# Reading a Binder Step by Step: A Two-Helix Protein Against a Clostridium Transporter

## The starting design

The target is a transporter from an unclassified Clostridium, and the sequence shown may be only one domain of it. It is rich in arginine, lysine and aromatic residues.

Target sequence: MSYIPMIPVIPPVFMPRQRQLTPPGPPPDQISEAEMQSQLAKSSGIKSVNQKSIRPCLFRFVYIWPKRGKGFWSWLTYVGKKSVSGYRWYRRRWVYFGMDLKEIKSFICK

The binder is a 65-residue miniprotein: two helices joined by a short loop, with many acidic side chains.

Starting design: GEEKEKAEDIAEKRFIKIMKRLSEKQQELLDKSDDEEEEEKIQKKFVKMMMKAEEMHEELLELLA

Backbone model:
């Protein structure tokens, strides 16, 4: 049975970043309109986001622009062949979600 | 071959529908709730269901591979 030590000193080997299934806090600063337009222009003509391009964003904050609807901050915990899932920022809380990669227009990960 | 790719596409579409439906139901319940303790229970319940669906989906893809 494992437990969280009361003393904050944790050996470096025991600090597993990859097991952070929940976001560490609220999302980063709002994406500026200039940054948004720049990123959307770079992705012009791309039919869909592929797994390899978004997989490095696993366990990071990712701003996603869907093809339909408003963009949102997310924290990805799963990247499959054709879908992603994790948390999205909704009404000042993280709500778990899943999404088809084909529905992603563009993204920025931090 | 081609039959294997069709089965994987069907599995992916089904998985996406399941995740979308669960996410929509979760949001509906959270919108109706104004109790923080209830909202936490709703979130924990749906996280469990969605993570289980992900696990089962990956197992199916491995069987099809």
């Amino acid at each position: 049975m494992s437990y969280i030590p009361m003393i904050p000193v944790i050996p470096p080997v025991f600090m597993p970043r990859q097991r952070q299934l929940t976001p560490p806090g609220p999302p980063p600063d709002q994406i500026s309109e200039a940054e948004m337009q720049s990123q959307l222009a770079k992705s012009s003509g791309i039919k869909s986001v592929n797994q390899k391009s978004i997989r490095p964003c696993l366990f990071r904050f990712v701003y996603i622009w869907p093809k339909r609807g408003k963009g949102f901050w997310s924290w990805l915990t799963y990247v499959g062949k054709k879908s992603v899932s994790g948390y999205r920022w909704y009404r000042r809380r993280w709500v778990y979600f899943g999404m088809d990669l084909k529905e992603i227009k563009s993204f920025i990960c931090k | 071959g081609e039959e294997k790719e069709k089965a994987e596409d069907i599995a992916e579409k089904r998985f996406i529908k399941i995740m979308k439906r669960l996410s929509e139901k979760q949001q509906e319940l959270l919108d109706k709730s104004d109790d923080e303790e209830e909202e936490e229970k709703i979130q924990k319940k749906f996280v469990k269901m969605m993570m289980k669906a992900e696990e089962m989906h990956e197992e199916l893809l491995e069987l099809l591979a």

What this document calls a binding effect is a computational prediction, and so is every structure. The starting design has no trustworthy modelled placement on the target, so its contacts cannot yet be read. Each step below mutates the working design, meaning the best one so far.

## E12K

Q: Position 12 lies in the binder's first helix. What does E12K do, replacing an acid with a base?

A: E12K is predicted to weaken binding, so the working design stays as it is. Neither version has a reliable pose, so contacts cannot explain the result. One plausible inference is charge: a lysine is less welcome than a glutamate near so basic a target.

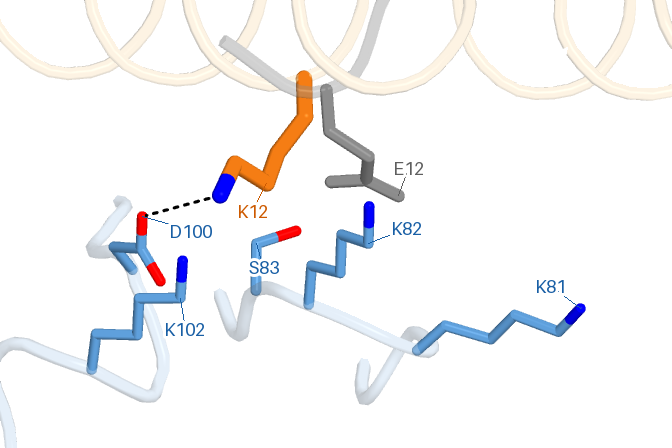
Close-up of E12K, with the old side chain gray, the new one orange and target residues K81, K82, S83, D100 and K102 blue. Each close-up shows one of several predicted models, with close polar atoms joined by dashes; the text goes by what most predictions agree on, which may be fewer bonds.

## E12D, L30M and M50F

Q: Three mutations now come together: E12D and L30M in the first helix, M50F in the second. Each is fairly conservative. How does the trio fare?

A: It scores below the working design in the predictions and is set aside. Again there is no dependable pose before or after, so the contacts offer no explanation, and the loss cannot be assigned to any one of the three.

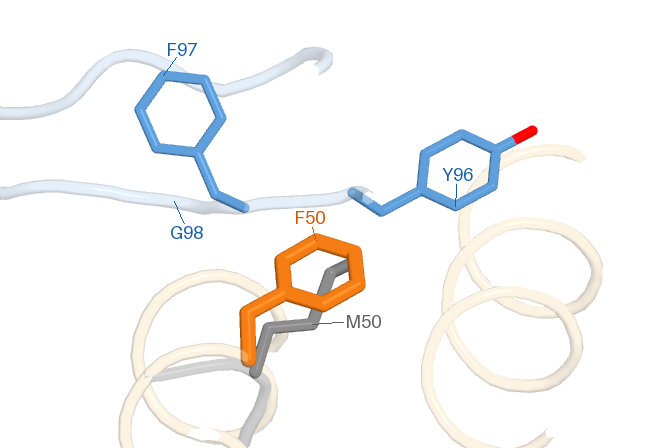
Close-up of M50F, with the old binder laid onto the new pose and target residues Y96, F97 and G98 drawn.

## Q27E

Q: Q27, in the first helix, is polar but uncharged. What changes when Q27E gives it a negative charge at nearly the same size?

A: Predicted affinity increases, and Q27E joins the working design. A trusted pose now appears, in which the binder's E27 forms a salt bridge with the target's R88 and rests against Y90. The likely reason is charge, since glutamine cannot form a salt bridge with arginine.

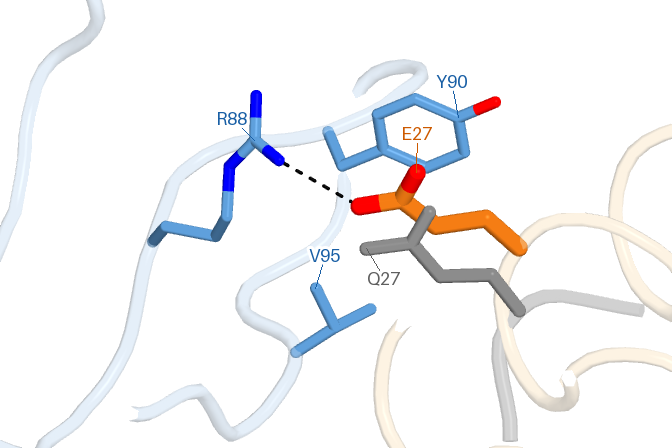
Close-up of Q27E, with target residues R88, Y90 and V95 drawn.

## E27D, L30E and M51F

Q: The next step shortens the new acid with E27D, puts a charge on a leucine with L30E, and makes a methionine aromatic with M51F in the second helix. What is the combined effect?

A: The trio is predicted to weaken binding greatly, and the working design is kept. There, E27 pairs with R88, L30 packs against Y90 while its backbone hydrogen-bonds to R91, and M51 lies against Y96. The variant has no reliable pose in which to see these contacts. Placing a charge where L30 meets an aromatic ring may contribute, but the step does not separate the three.

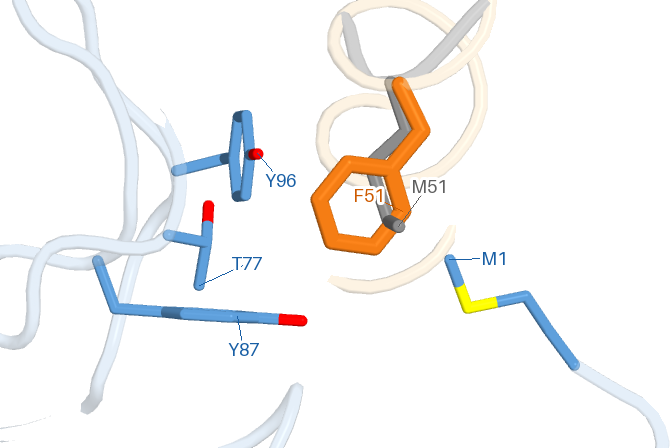
Close-up of M51F, with the variant laid onto the earlier design's pose and target residues M1, T77, Y87 and Y96 drawn.

## D31I

Q: D31 sits near the end of the first helix. What follows from D31I, which trades an acid for a greasy, branched side chain?

A: The modelled interface deteriorates badly, and D31 stays. In the working design it hydrogen-bonds to Y90 and forms a salt bridge with R91. Isoleucine's side chain can do neither, which probably explains much of the loss, though the variant's own pose is too uncertain to inspect.

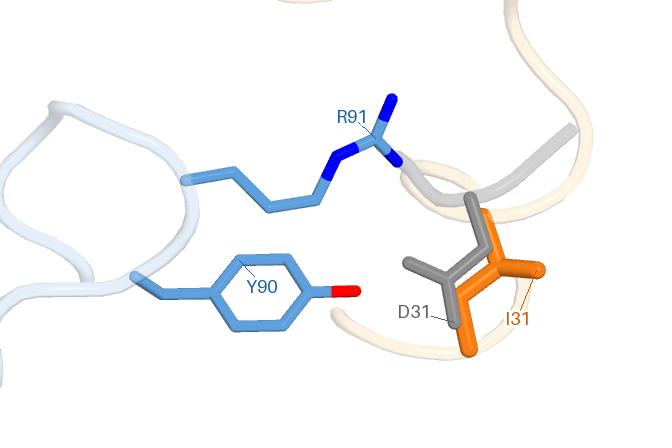
Close-up of D31I, with target residues Y90 and R91 drawn.

## E12Y

Q: Position 12 returns, this time with a readable pose behind it. What does the bulky, uncharged ring of E12Y do there?

A: E12Y is expected to hurt binding severely, and it is not carried forward. The working design's E12 lies along the target's K82 and hydrogen-bonds to S83. Tyrosine is polar but lacks the negative charge that suits a lysine neighbor, a likely factor in the loss. No clear pose remains to show its new surroundings.

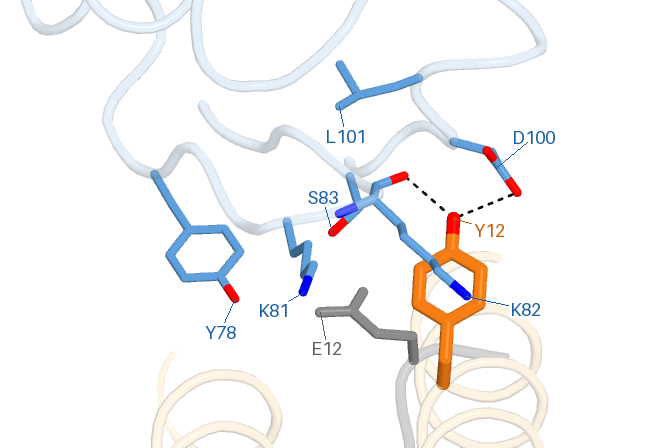
Close-up of E12Y, with target residues Y78, K81, K82, S83, D100 and L101 drawn.

## E12W

Q: E12W tries the largest aromatic side chain at the same place. How does it compare with the glutamate?

A: It scores far below the working design in the predictions, and E12 is retained. The contacts at stake are again those with K82 and S83, and the variant has no dependable pose. Like tyrosine, tryptophan adds bulk and removes the charge, so the same inference applies.

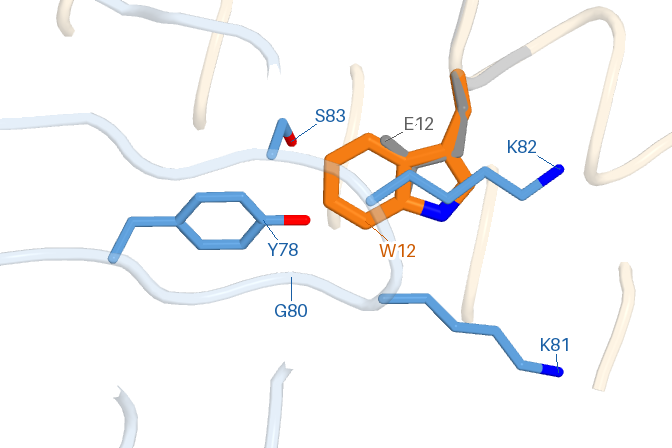
Close-up of E12W, with the variant laid onto the earlier design's pose and target residues Y78, G80, K81, K82 and S83 drawn.

## I16F

Q: I16 is one helical turn beyond E12. What does I16F do, keeping the position hydrophobic but making it larger and aromatic?

A: Predicted affinity decreases sharply, so isoleucine remains. I16 packs against S83 and D100 of the target, and with phenylalanine the model no longer settles on a pose. Since both residues are hydrophobic, size is the likelier problem: the larger ring may not fit.

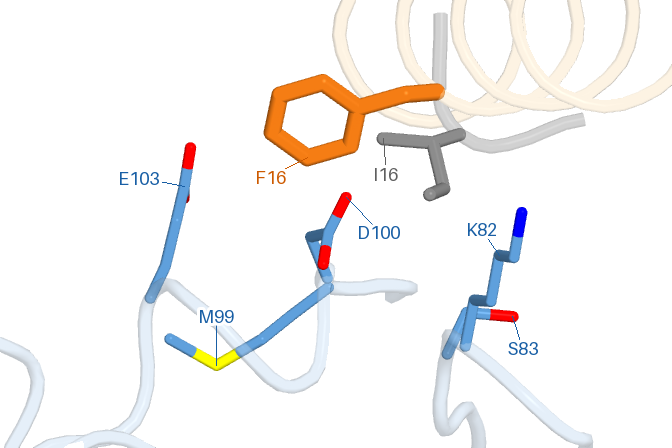
Close-up of I16F, with target residues K82, S83, M99, D100 and E103 drawn.

## V47E

Q: V47 is in the second helix. What happens when V47E exchanges this small hydrophobic residue for a longer, charged one?

A: V47E is predicted to strengthen binding greatly and enters the working design. The valine only grazes Y87 and Y96, whereas E47 hydrogen-bonds to Y87 and packs against both tyrosines. The binder's H57 loses its contact with Y78. A side chain able to hydrogen-bond probably suits this tyrosine-lined spot better than valine.

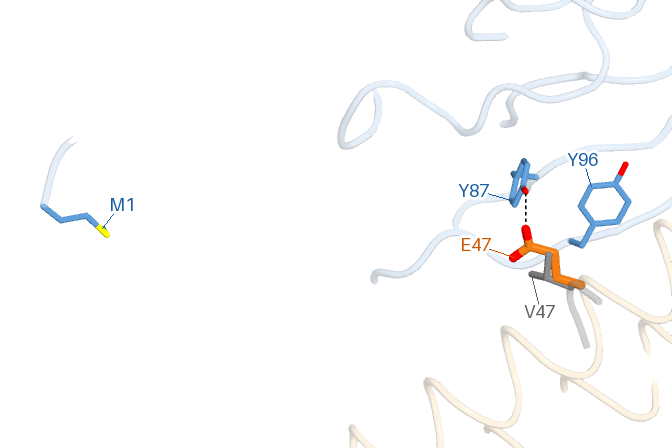
Close-up of V47E, with target residues M1, Y87 and Y96 drawn.

## E12P

Q: What does E12P do, placing a proline inside the first helix?

A: The modelled interface deteriorates greatly, and E12 stays. E12 packs on K82 in the new working design, while P12 keeps no lasting contact with the target. Proline also tends to disrupt helices, which may add to the loss of the acid.

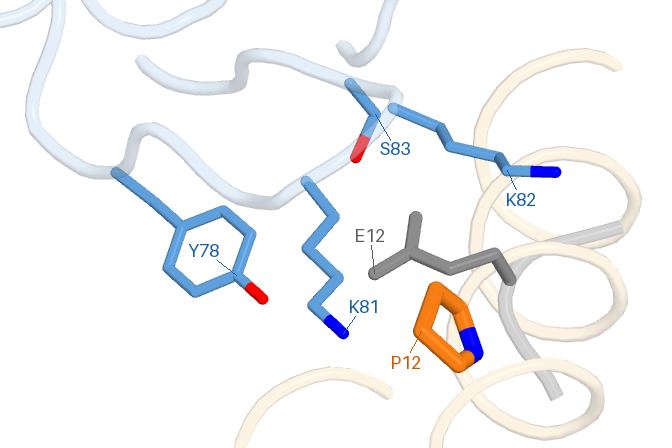
Close-up of E12P, with target residues Y78, K81, K82 and S83 drawn.

## S33T

Q: S33 lies in the loop between the helices. What does the extra methyl group of S33T change?

A: Almost nothing: predicted affinity holds level, and the working design keeps its serine. S33 lightly touches R91, while T33 makes a backbone hydrogen bond to it. Elsewhere, E39 gains a salt bridge with R92. These gains bring no clear predicted benefit, and the contacts do not say why.

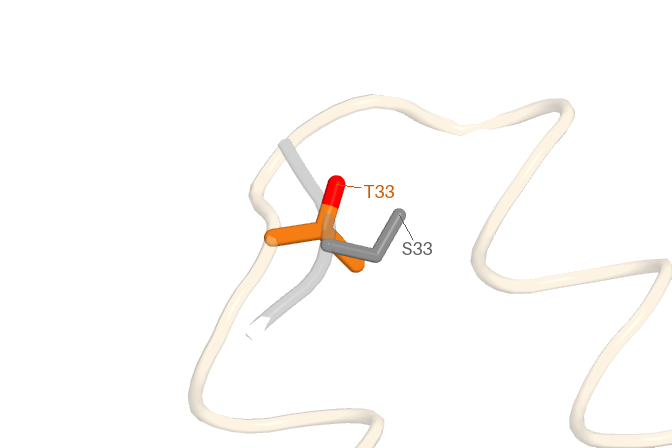
Close-up of S33T, where no target residue is close enough to be drawn.

## E39L

Q: E39 opens onto the target from the second helix. What does E39L do by removing its charge?

A: The variant scores about even with the working design in the predictions and is not adopted. E39 forms salt bridges with R91 and R93, and L39 merely brushes R93. Yet the binder's D34 now pairs with R91 and E36 with R93, while H57 regains Y78. Neighboring acids apparently compensate for the lost charge.

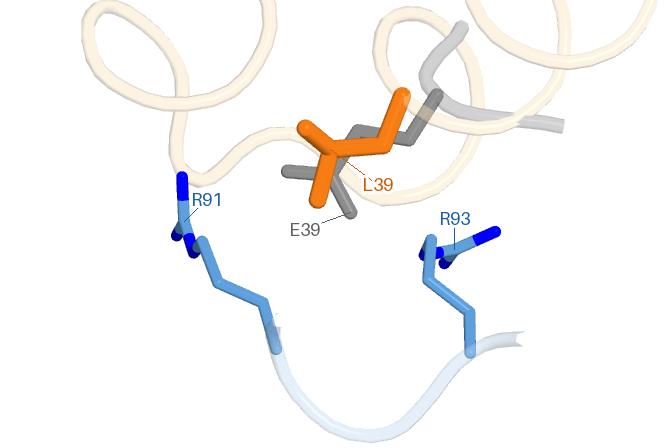
Close-up of E39L, with target residues R91 and R93 drawn.

## M19L, D31Y and E47Y

Q: This step combines M19L and D31Y in the first helix with E47Y in the second. Where does that leave the binder?

A: Far worse off, by prediction, so all three are dropped. The working design has M19 against Y96 and G98, D31 joined to Y90 and R91, and E47 joined to Y87. No trustworthy pose survives to show replacements. Losing two acids may matter, but individual effects remain unresolved.

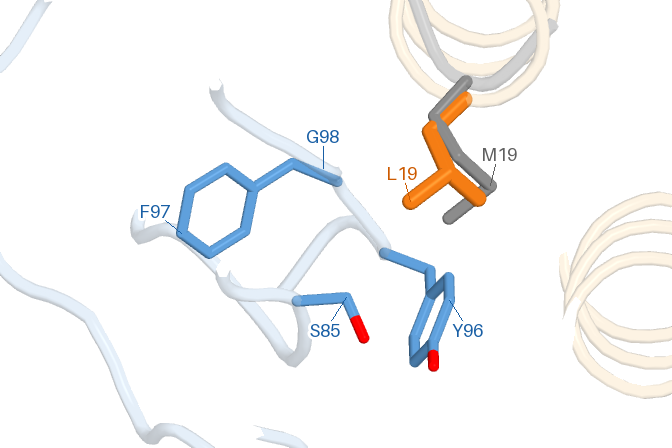
Close-up of M19L, with target residues S85, Y96, F97 and G98 drawn.

## E12L, K20E and E55M

Q: E12L and K20E alter charges in the first helix, and E55M removes one from the second. What is their joint effect?

A: Together they are expected to hurt binding badly, and the working design is unchanged. E12 packs on K82, K20 forms a salt bridge with the target's acidic E103, and E55 has only a slight contact with R19. K20E would set acid against acid, a likely contributor, though the step does not isolate it.

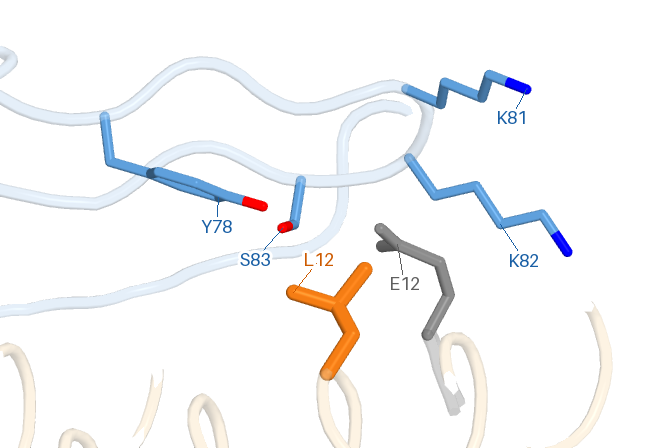
Close-up of E12L, with target residues Y78, K81, K82 and S83 drawn.

## S23N, E39L and M50F

Q: E39L reappears with S23N in the first helix and M50F in the second. How does this set perform?

A: Predicted affinity increases, and all three mutations are carried forward. N23 hydrogen-bonds to the backbone of G98, where serine made only light contact. L39 packs on R93, F50 keeps methionine's contacts with Y96 and F97, and L30 gains V95. D34 and E36 again pair with R91 and R93. Some packing by M19, Q26 and E47 is lost. E39L alone made little difference, so the gain probably depends on S23N, M50F or the combination.

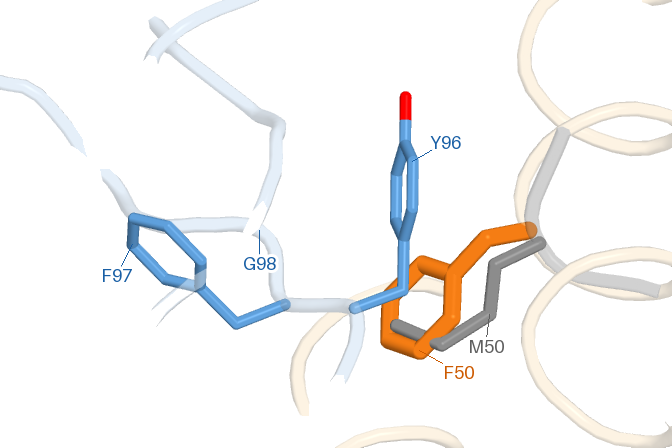
Close-up of M50F, with target residues Y96, F97 and G98 drawn.

## Q26Y, L39D and E47Y

Q: Q26Y enlarges a first-helix side chain, while L39D and E47Y change the second helix. What does the trio do?

A: It is predicted to weaken binding severely, and the working design stands. There, Q26 hydrogen-bonds to the backbone of Y96, L39 packs on R93, and E47 engages Y87. The variant's pose is unreliable. Bulk at position 26 might interfere, but the blame cannot be divided.

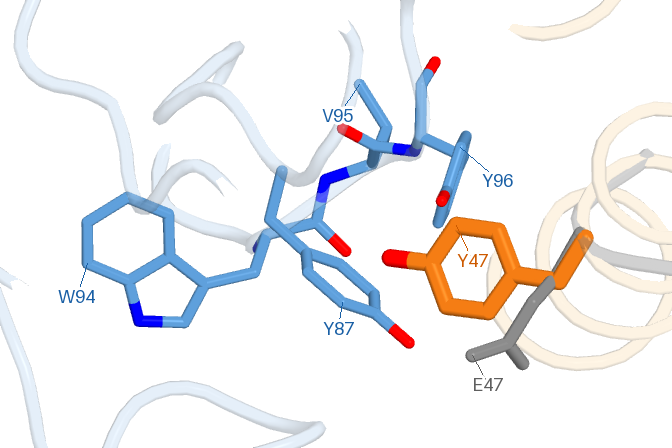
Close-up of E47Y, with the variant laid onto the earlier design's pose and target residues Y87, W94, V95 and Y96 drawn.

## The final design

The overall best is the working design after S23N, E39L and M50F, which also carries Q27E and V47E. It is predicted to bind far better than the start, with a confident modelled interface.

Final design: GEEKEKAEDIAEKRFIKIMKRLNEKQEELLDKSDDEEELEKIQKKFEKMFMKAEEMHEELLELLA

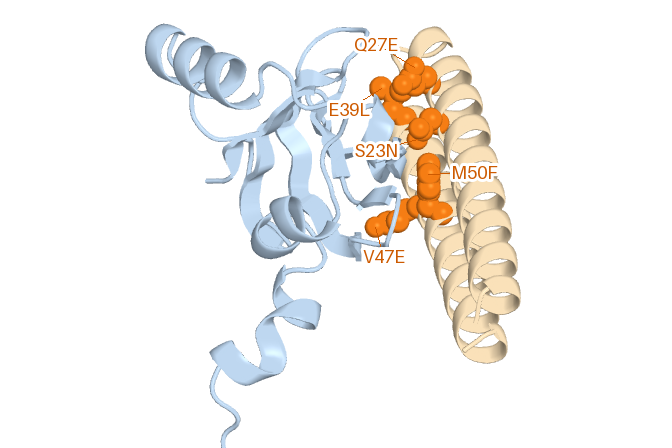
The whole final complex, with the target pale blue, the binder pale orange and the side chains that differ from the start shown as orange spheres.

## What this target wants from a binder

The predictions favor acids facing the target's basic and tyrosine-rich strands. E27 pairs with R88, D31 with R91 and Y90, D34 with R91, and E36 with R93; E47 suits Y87 better than valine does. At position 12, beside K82, every replacement tried scores worse, although aspartate and leucine were tested only alongside other mutations. Charge must match locally, too: K20 faces the acidic E103.

Between these polar contacts, the modelled interface uses hydrophobic side chains: I16, M19, L30, F50 and M51. Size matters at 16, where phenylalanine is predicted to hurt. N23 and Q26 add hydrogen bonds to the target's backbone. Positions 33 and 39 look more forgiving, as threonine and leucine alone change little.

The predictions advise against removing the acids at 12 and 31, or enlarging I16. Tyrosine at 47, glutamate at 20 or 30, and aspartate at 39 are best treated with caution, since each was tested only in combination.